# Nanobody mutations against a DUF4920 domain protein

A tyrosine on a strand, close to the end of a short helix, marked the binding site on the target, a DUF4920 domain-containing protein from a Bacteroidota bacterium. All structures and outcomes here were computed rather than measured, and real binding may differ.

Target sequence: MKKILILFAALAAFTACEKKLPSTGTFGDQSVTADAATPIAEFMATATEAEKTGKVTGTITKVCQSKGCWFNLDLGSDKYVRIITKDHSFSIPKDASGKTAIAQGVLRTKTTDVERLKHLAEDEGKSKEDIAKITEPKVEYEFEATGVIIK

Starting nanobody: QVQLVESGGGLVQAGGSLRLSCAASGLTSSIVIMGWFRQAPGKEREFVAAITSDGTAYYADSVKGRFTISRDNSKNTQYLQMNSLKPEDTAVYYCAAISIEVTPPPSLPIYWGQGTQVTVSS

Folding the sequences together gives this model.
């Protein structure tokens, strides 16, 4: 009986290594808790230009099917926010769409200056006419998570 | 790809009212959040109010019950109704929008208006 249970546990561990991650649990920083999370839309709407550290919650609409290093939280009306794992240091289960996420992290602004934007457009093969239209820097939000609970 | 133009600022007596407008143009269907921030002389820019594309509104504690944010989808315009104005509300008010660009890589660009002065005299 105990030898059979040990064998089943070893086989389960072996098969778990060959299967998808569970679609719920805690990923990344294991100390993250579910309490005091702010809806992602409210968190973003109240952010200043400075960094904002906090804990957000929302419904997952999509997960990166390559390495599981990002996921989207629903904002309604087919809109979303992309959440990126810090330094790609952990993965999210690829089958977590439709579940609730709680993410601890930092919302930052990222500014790309005109010179850099023009360089990227040249690398993408944009026309000289399209490149000449790039006259303003691009400022955008990015949320980088250190720990994620998926329910 | 989104441009924002504020209007409606001015001088008003304490206890009075003003309505600010922010007209959006360009790829307005990409906007996920619109809102207002303000900056008084010598202070950092602070959040005032915001409205999501589904119509949910958020307010700073200092303006709750006095300010109302709304939107007119037919004109791509949002409004900030400011009632019971106080001298502490004196600031430059900025319209802001957060958009989503779904072309890979997806991004969340932030757009700002030029600002409109609100002055509340005692």
């Amino acid at each position: 009986m105990k030898k059979i249970l040990i064998l089943f546990a070893a086989l389960a561990a072996f098969t778990a290594c060959e299967k998808k991650l569970p679609s719920t649990g805690t990923f990344g920083d294991q100390s993250v808790t579910a309490d005091a999370a702010t809806p992602i839309a409210e968190f973003m709407a109240t952010a200043t230009e400075a960094e904002k550290t906090g804990k957000v919650t929302g419904t997952i609409t999509k997960v990166c099917q390559s390495k599981g290093c990002w996921f989207n939280l629903d904002l309604g009306s087919d809109k979303y926010v992309r959440i990126i794992t810090k330094d790609h240091s952990f993965s999210i289960p690829k089958d977590a769409s439709g579940k609730t996420a709680i993410a601890q992290g930092v919302l930052r602004t990222k500014t790309t200056d005109v010179e850099r934007l023009k360089h990227l457009a040249e690398d993408e093969g944009k026309s000289k006419e399209d490149i000449a239209k790039i006259t303003e820097p691009k400022v955008e939000y990015e949320f980088e998570a250190t720990g994620v609970i998926i329910k | 790809q989104v441009q924002l133009v504020e209007s409606g600022g001015g001088l008003v007596q304490a206890g009075g009212s003003l309505r600010l407008s922010c007209a959006a143009s360009g790829l307005t269907s990409s906007i996920v959040i619109m809102g207002w921030f303000r900056q008084a002389p010598g202070k950092e820019r602070e959040f005032v109010a915001a409205i999501t594309s589904d119509g949910t509104a958020y307010y700073a504690d200092s303006v709750k019950g006095r300010f109302t944010i709304s939107r007119d989808n037919s004109k791509n315009t949002q409004y900030l109704q400011m009632n019971s104005l106080k001298p502490e509300d004196t600031a430059v008010y900025y319209c802001a929008a957060i958009s989503i660009e779904v072309t890979p890589p997806p991004s969340l660009p932030i757009y700002w208006g030029q600002g409109t002065q609100v002055t509340v005299s005692s």

Residues are numbered sequentially along each chain. In the starting model, the binder's CDR3 lay against that tyrosine, Tyr141, and a second target strand carrying Lys79 and Tyr80. CDR1, CDR2 and the framework covered the target helix from Ala41 to Thr46. Each round mutated the template, meaning the best design up to that point.

## 1. Position 106

Mutating proline 106 to isoleucine in CDR3 made predicted binding much weaker. The proline had rested against target Tyr80 and Arg82, whereas the variant could not be placed with confidence. Proline restricts the backbone, so its ring may have helped shape the loop.

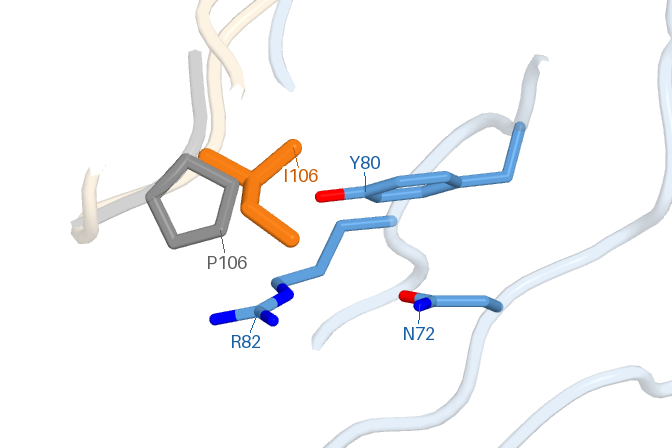
Proline 106 to isoleucine, overlaid on the template pose, with the old side chain gray, the new one orange and target Asn72, Tyr80 and Arg82 blue. Here and below, any dashes link polar atoms that lie close in one sampled model; the text counts only contacts that most of the models share.

## 2. Positions 52, 100 and 109

Threonine 52 to valine in CDR2, with isoleucine 100 to leucine and proline 109 to tyrosine in CDR3, ranked lower. Ile100 had lain against target Lys79 and Tyr80, while Thr52 only grazed the helix and Pro109 the Tyr141 strand. No reliable pose emerged, and no single mutation could be blamed.

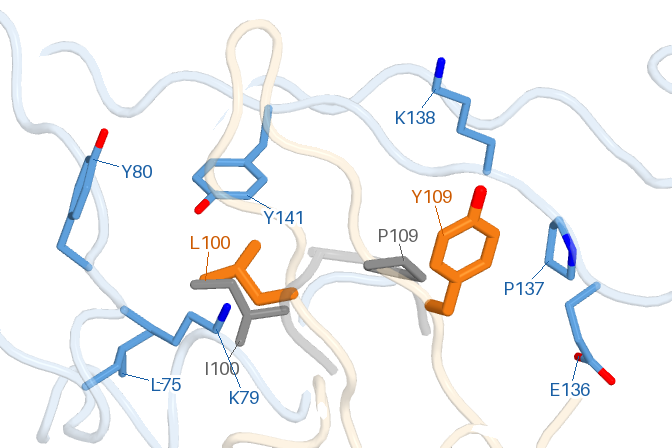
Proline 109 to tyrosine and isoleucine 100 to leucine, with target Lys79, Tyr80, Lys138 and Tyr141.

## 3. Position 33

The design fell far below the template with isoleucine 33 to valine in CDR1. Ile33 had covered Ala41, Met44 and Ala45, a nonpolar face of the target helix. Valine is one carbon smaller and perhaps filled that surface less well, though its placement was uncertain.

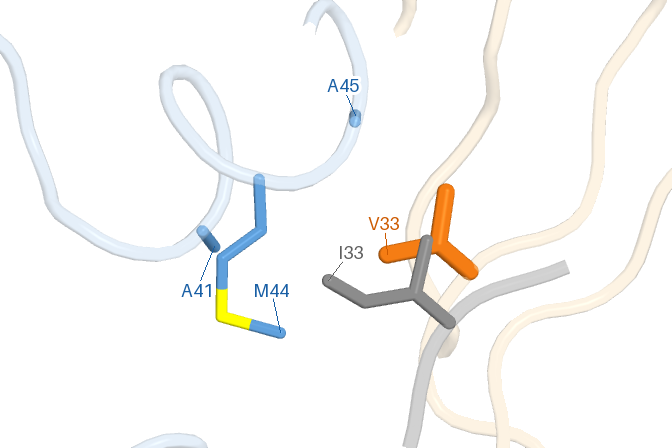
Isoleucine 33 to valine beside target Ala41, Met44 and Ala45.

## 4. Positions 33 and 106

Pairing isoleucine 33 to valine with proline 106 to tryptophan gave much weaker predicted binding. The original residues had touched the target helix and the Tyr80 strand respectively, and the variant had no dependable pose. Since Val33 alone had been very costly, the tryptophan's effect remained unknown.

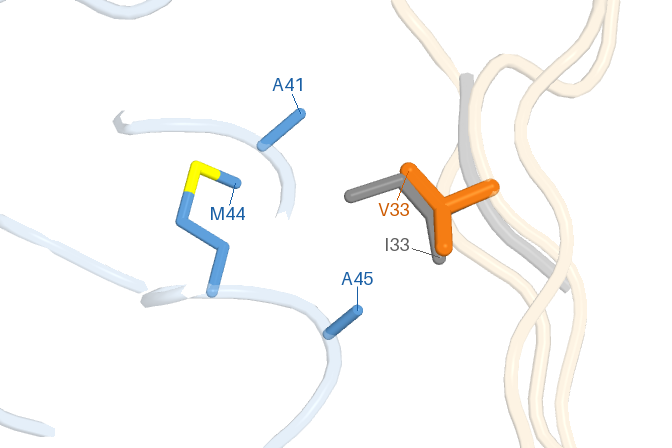
Isoleucine 33 to valine, overlaid on the template pose near target Ala41, Met44 and Ala45.

## 5. Positions 100 and 110

Isoleucine 100 to valine and isoleucine 110 to phenylalanine, both in CDR3, together ranked far lower. Ile110 had lain along target Val139, Glu140 and Tyr141, with a backbone hydrogen bond to Val139. A ring might have crowded that strand, or Val100 might have covered target Lys79 and Tyr80 less well; the model was too uncertain to say.

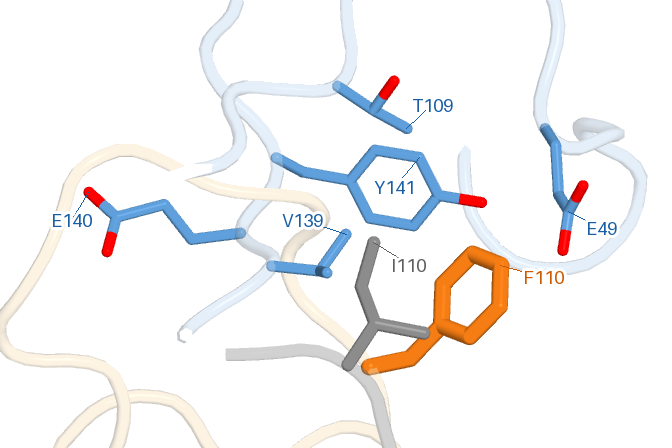
Isoleucine 110 to phenylalanine, overlaid on the template pose near target Val139, Glu140 and Tyr141.

## 6. Position 58

With tyrosine 58 to tryptophan in CDR2, predicted binding was weaker. Tyr58 had leaned on Glu42 of the target helix, and the variant found no convincing placement. The larger ring may have fitted poorly there. The starting design was still the template.

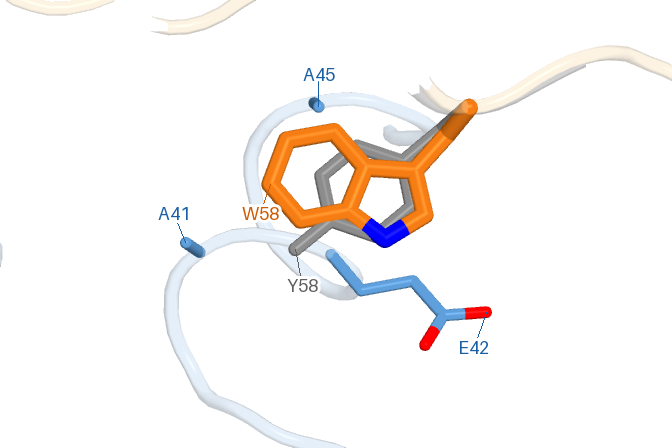
Tyrosine 58 to tryptophan, overlaid on the template pose near target Ala41, Glu42 and Ala45.

## 7. Position 110

Isoleucine 110 to arginine made predicted binding much stronger, and this design became the template. Where isoleucine had followed the target's Val139 strand, arginine hydrogen bonded to the backbone of Met44, Ala45 and Ala47 and rested on Thr48. The C-terminal end of a helix exposes carbonyl oxygens, which suit a positively charged hydrogen bond donor, so capping the helix plausibly explained the gain.

The pose also shifted. Binder Tyr58 reached target Ala41, and binder Pro105 reached target Glu140. The binder's Ser29, Phe47 and Ile98 lost their respective contacts with Lys79, Ala45 and Tyr141.

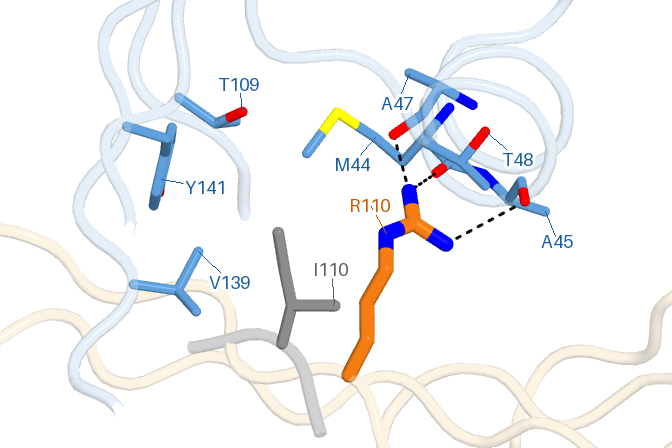
Isoleucine 110 to arginine, with target Met44, Ala45, Ala47 and Thr48.

## 8. Positions 53, 100 and 110

Serine 53 to threonine in CDR2, isoleucine 100 to glutamate and arginine 110 to valine sent the design far down the ranking. No trustworthy pose remained. Valine's side chain cannot cap a helix, which was a likely cause, but Ser53's hydrogen bond to target Ser77 and Ile100's contact with target Lys79 were also at stake.

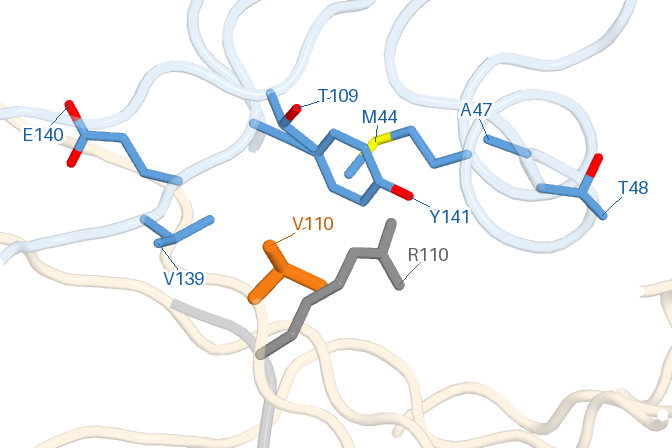
Arginine 110 to valine, with target Met44, Ala47, Thr48 and Val139.

## 9. Position 98

Predicted binding weakened sharply after mutating isoleucine 98 to phenylalanine at the start of CDR3. Both side chains touched target Ala45, but binder Phe37 and Arg110 lost contact with target Thr48, while Phe37 gained Thr46 and binder Phe47 gained Glu42. The bulky ring probably altered how the binder sat on the helix.

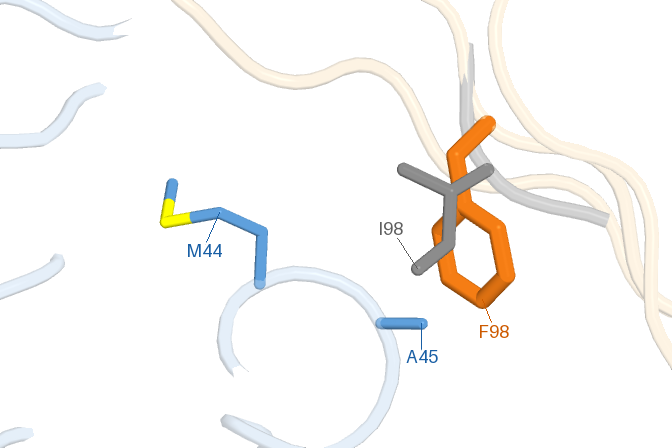
Isoleucine 98 to phenylalanine beside target Met44 and Ala45.

## 10. Positions 101, 105 and 108

Glutamate 101 to serine, proline 105 to methionine and leucine 108 to phenylalanine, all in CDR3, ranked higher and were carried forward. Position 101 had no consistent target contact before or after, and Met105 only brushed target Glu140, where proline had packed. Phe108 kept leucine's contacts with target Met44 and Tyr141 and its backbone hydrogen bond to Val139. The ring may have filled the space between helix and strand better, but its contribution was not isolated.

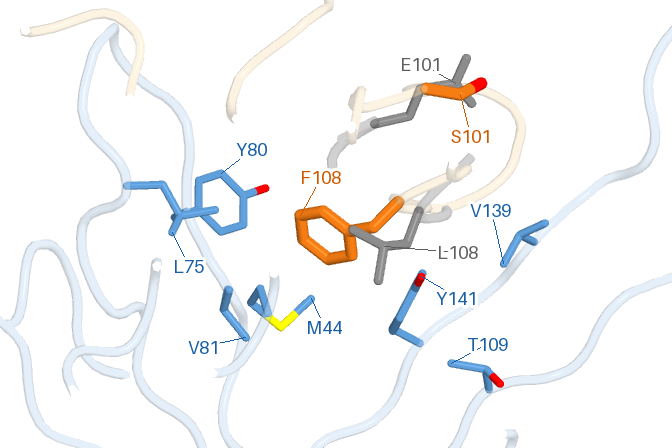
Leucine 108 to phenylalanine and glutamate 101 to serine, with target Met44, Tyr80, Val139 and Tyr141.

## 11. Positions 32, 98 and 103

Valine 32 to phenylalanine in CDR1, with isoleucine 98 to phenylalanine and threonine 103 to serine in CDR3, ranked far lower. Val32 had sat against target Leu75 and Lys79, and Ile98 against Ala45, while Thr103 had no lasting contact. The new pose was unresolved. Excess bulk was a reasonable suspect, given the result for Phe98 in round 9.

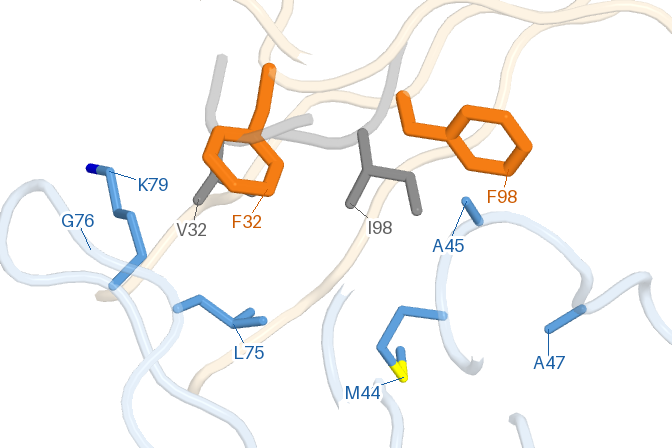
Valine 32 and isoleucine 98 to phenylalanine, with target Met44, Ala45, Leu75 and Lys79.

## 12. Position 109

Proline 109 to arginine weakened predicted binding. The proline had touched target Val139, but the arginine found no stable partner, and binder Tyr111 lost its hydrogen bond to target Glu136. In this loop, the mutation apparently gave up contacts without replacing them.

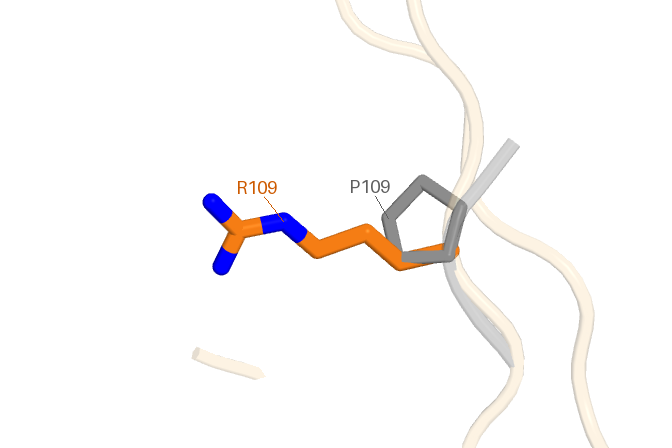
Proline 109 to arginine, with the old binder overlaid on the new pose and no target residue near enough to draw.

## 13. Position 32

On its own, valine 32 to phenylalanine ranked far below the template. The ring still touched target Leu75 but lost Lys79. Binder Gln1 also parted from target Glu136, and Arg110 from target Thr48, suggesting that the larger residue disturbed the fit well beyond its own site.

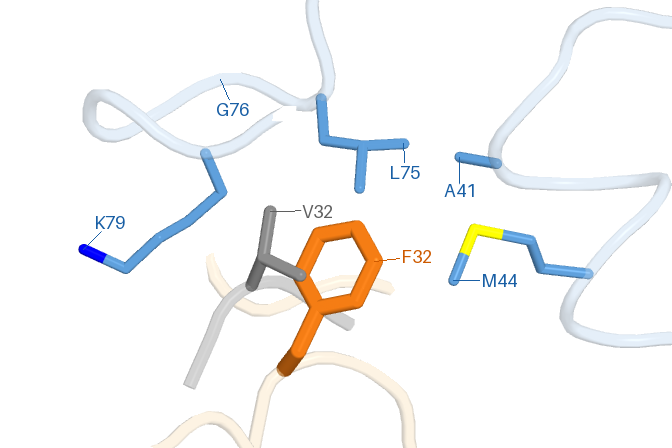
Valine 32 to phenylalanine, with target Leu75, Gly76 and Lys79.

## 14. Positions 53, 100 and 111

Much weaker predicted binding followed serine 53 to glycine, isoleucine 100 to phenylalanine and tyrosine 111 to histidine. Phe100 packed against target Lys79, which isoleucine had only skimmed in this template. However, the hydrogen bonds from Ser53 to target Ser77 and from CDR3's Tyr111 to target Glu136 disappeared, as did binder Gln1's contacts with Glu136. These polar losses may have outweighed the added packing.

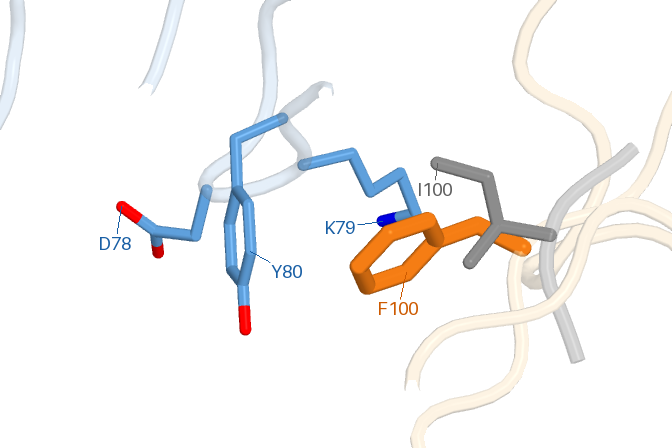
Isoleucine 100 to phenylalanine beside target Asp78, Lys79 and Tyr80.

## 15. Positions 104 and 109

Proline 104 to phenylalanine with proline 109 to arginine strengthened predicted binding, and both CDR3 mutations entered the template. Arg109 traded proline's contact with target Val139 for Glu136 and Lys138. Binder Ile33 gained Met44 and Ala45, binder Gln1 moved from Glu136 to Lys133, and binder Phe37 left Thr48.

Arg109 alone had ranked lower on the same template, so Phe104 made the difference in this pairing. Position 104 had no steady target contact in either form, which suggested an indirect effect through loop shape.

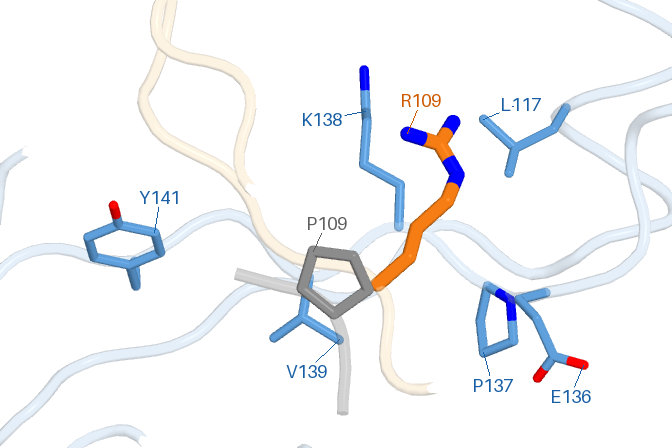
Proline 109 to arginine, with target Glu136, Pro137, Lys138 and Val139.

## 16. Positions 59, 98 and 107

The ranking dropped steeply with tyrosine 59 to asparagine in CDR2, plus isoleucine 98 to leucine and serine 107 to asparagine in CDR3. Position 59 stayed at the fringe of target Glu42, position 98 moved from Ala45 to Met44, and Asn107 loosened serine's contacts with Lys138 and Glu140.

The pose shifted, bringing binder Phe37, Arg110 and Trp112 onto target Thr48, while binder Gln1, Val32 and Ile33 lost Lys133, Leu75 and Met44 respectively. Poorer CDR1 packing was a possible cause, though the responsible mutation was unclear.

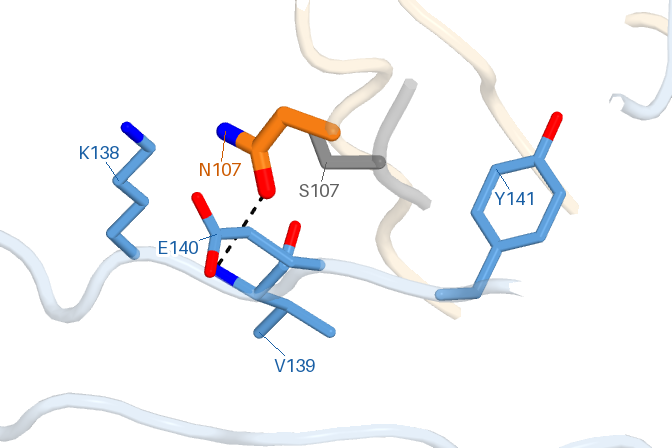
Serine 107 to asparagine, with target Lys138, Val139, Glu140 and Tyr141.

## 17. Position 110

Arginine 110 to serine left predicted binding far weaker. Arg110 had hydrogen bonded to the backbone of target Ala45 and Ala47, and without it the binder could not be reliably positioned. Serine can donate a hydrogen bond, but it is uncharged and was probably too short to reach the helix end.

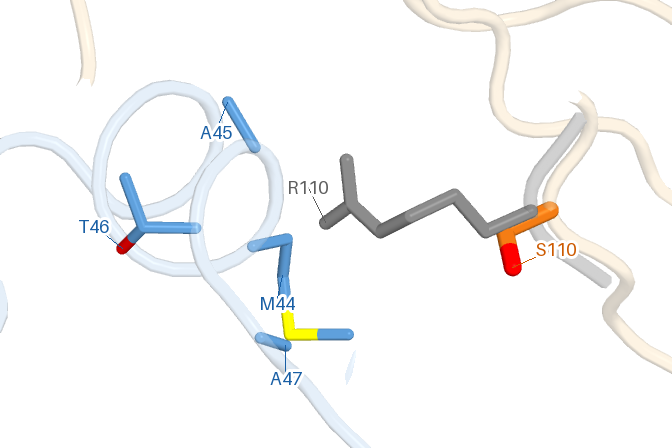
Arginine 110 to serine, overlaid on the template pose near target Met44, Ala45, Thr46 and Ala47.

## The final design and what the predictions favored

The template from round 15 was the best overall, ranking far above the start with a confidently predicted interface. It carried Ser101, Phe104, Met105, Phe108, Arg109 and Arg110, all in CDR3.

Final sequence: QVQLVESGGGLVQAGGSLRLSCAASGLTSSIVIMGWFRQAPGKEREFVAAITSDGTAYYADSVKGRFTISRDNSKNTQYLQMNSLKPEDTAVYYCAAISISVTFMPSFRRYWGQGTQVTVSS

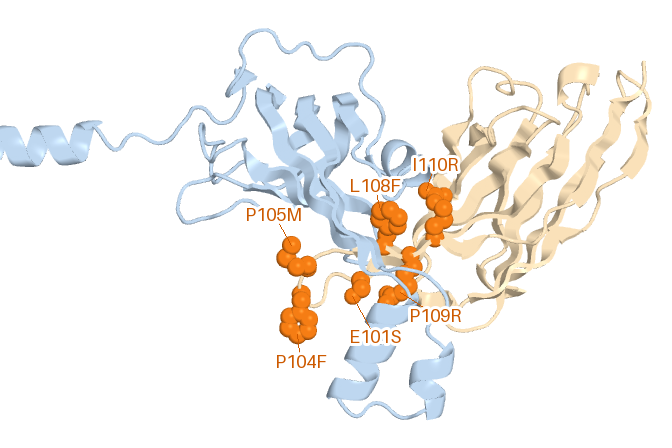
The final complex, with the target pale blue, the binder pale orange and side chains that differ from the start as orange spheres.

Above all, the predictions favored a long, positively charged donor, arginine, at binder position 110, facing the backbone at the end of the target helix. They also favored a CDR3 paired along the nearby strand: in the final model, binder Pro106 and Phe108 made backbone hydrogen bonds with target Tyr141 and Val139, and Phe108's ring lay against Met44 and Tyr141. Phe108 was supported only together with Ser101 and Met105, and Arg109 only with Phe104.

Elsewhere, the preferred binder residues were aliphatic and closely sized: Val32 against Leu75 and Lys79, and Ile33 and Ile98 on the helix. Tyr58 was preferred over tryptophan, and Ser53 and Tyr111 appeared worth keeping, although they changed only in combinations. The predictions argued against phenylalanine at 32 or 98, shortening Ile33, replacing Pro106 with a bulky residue, and giving up Arg110.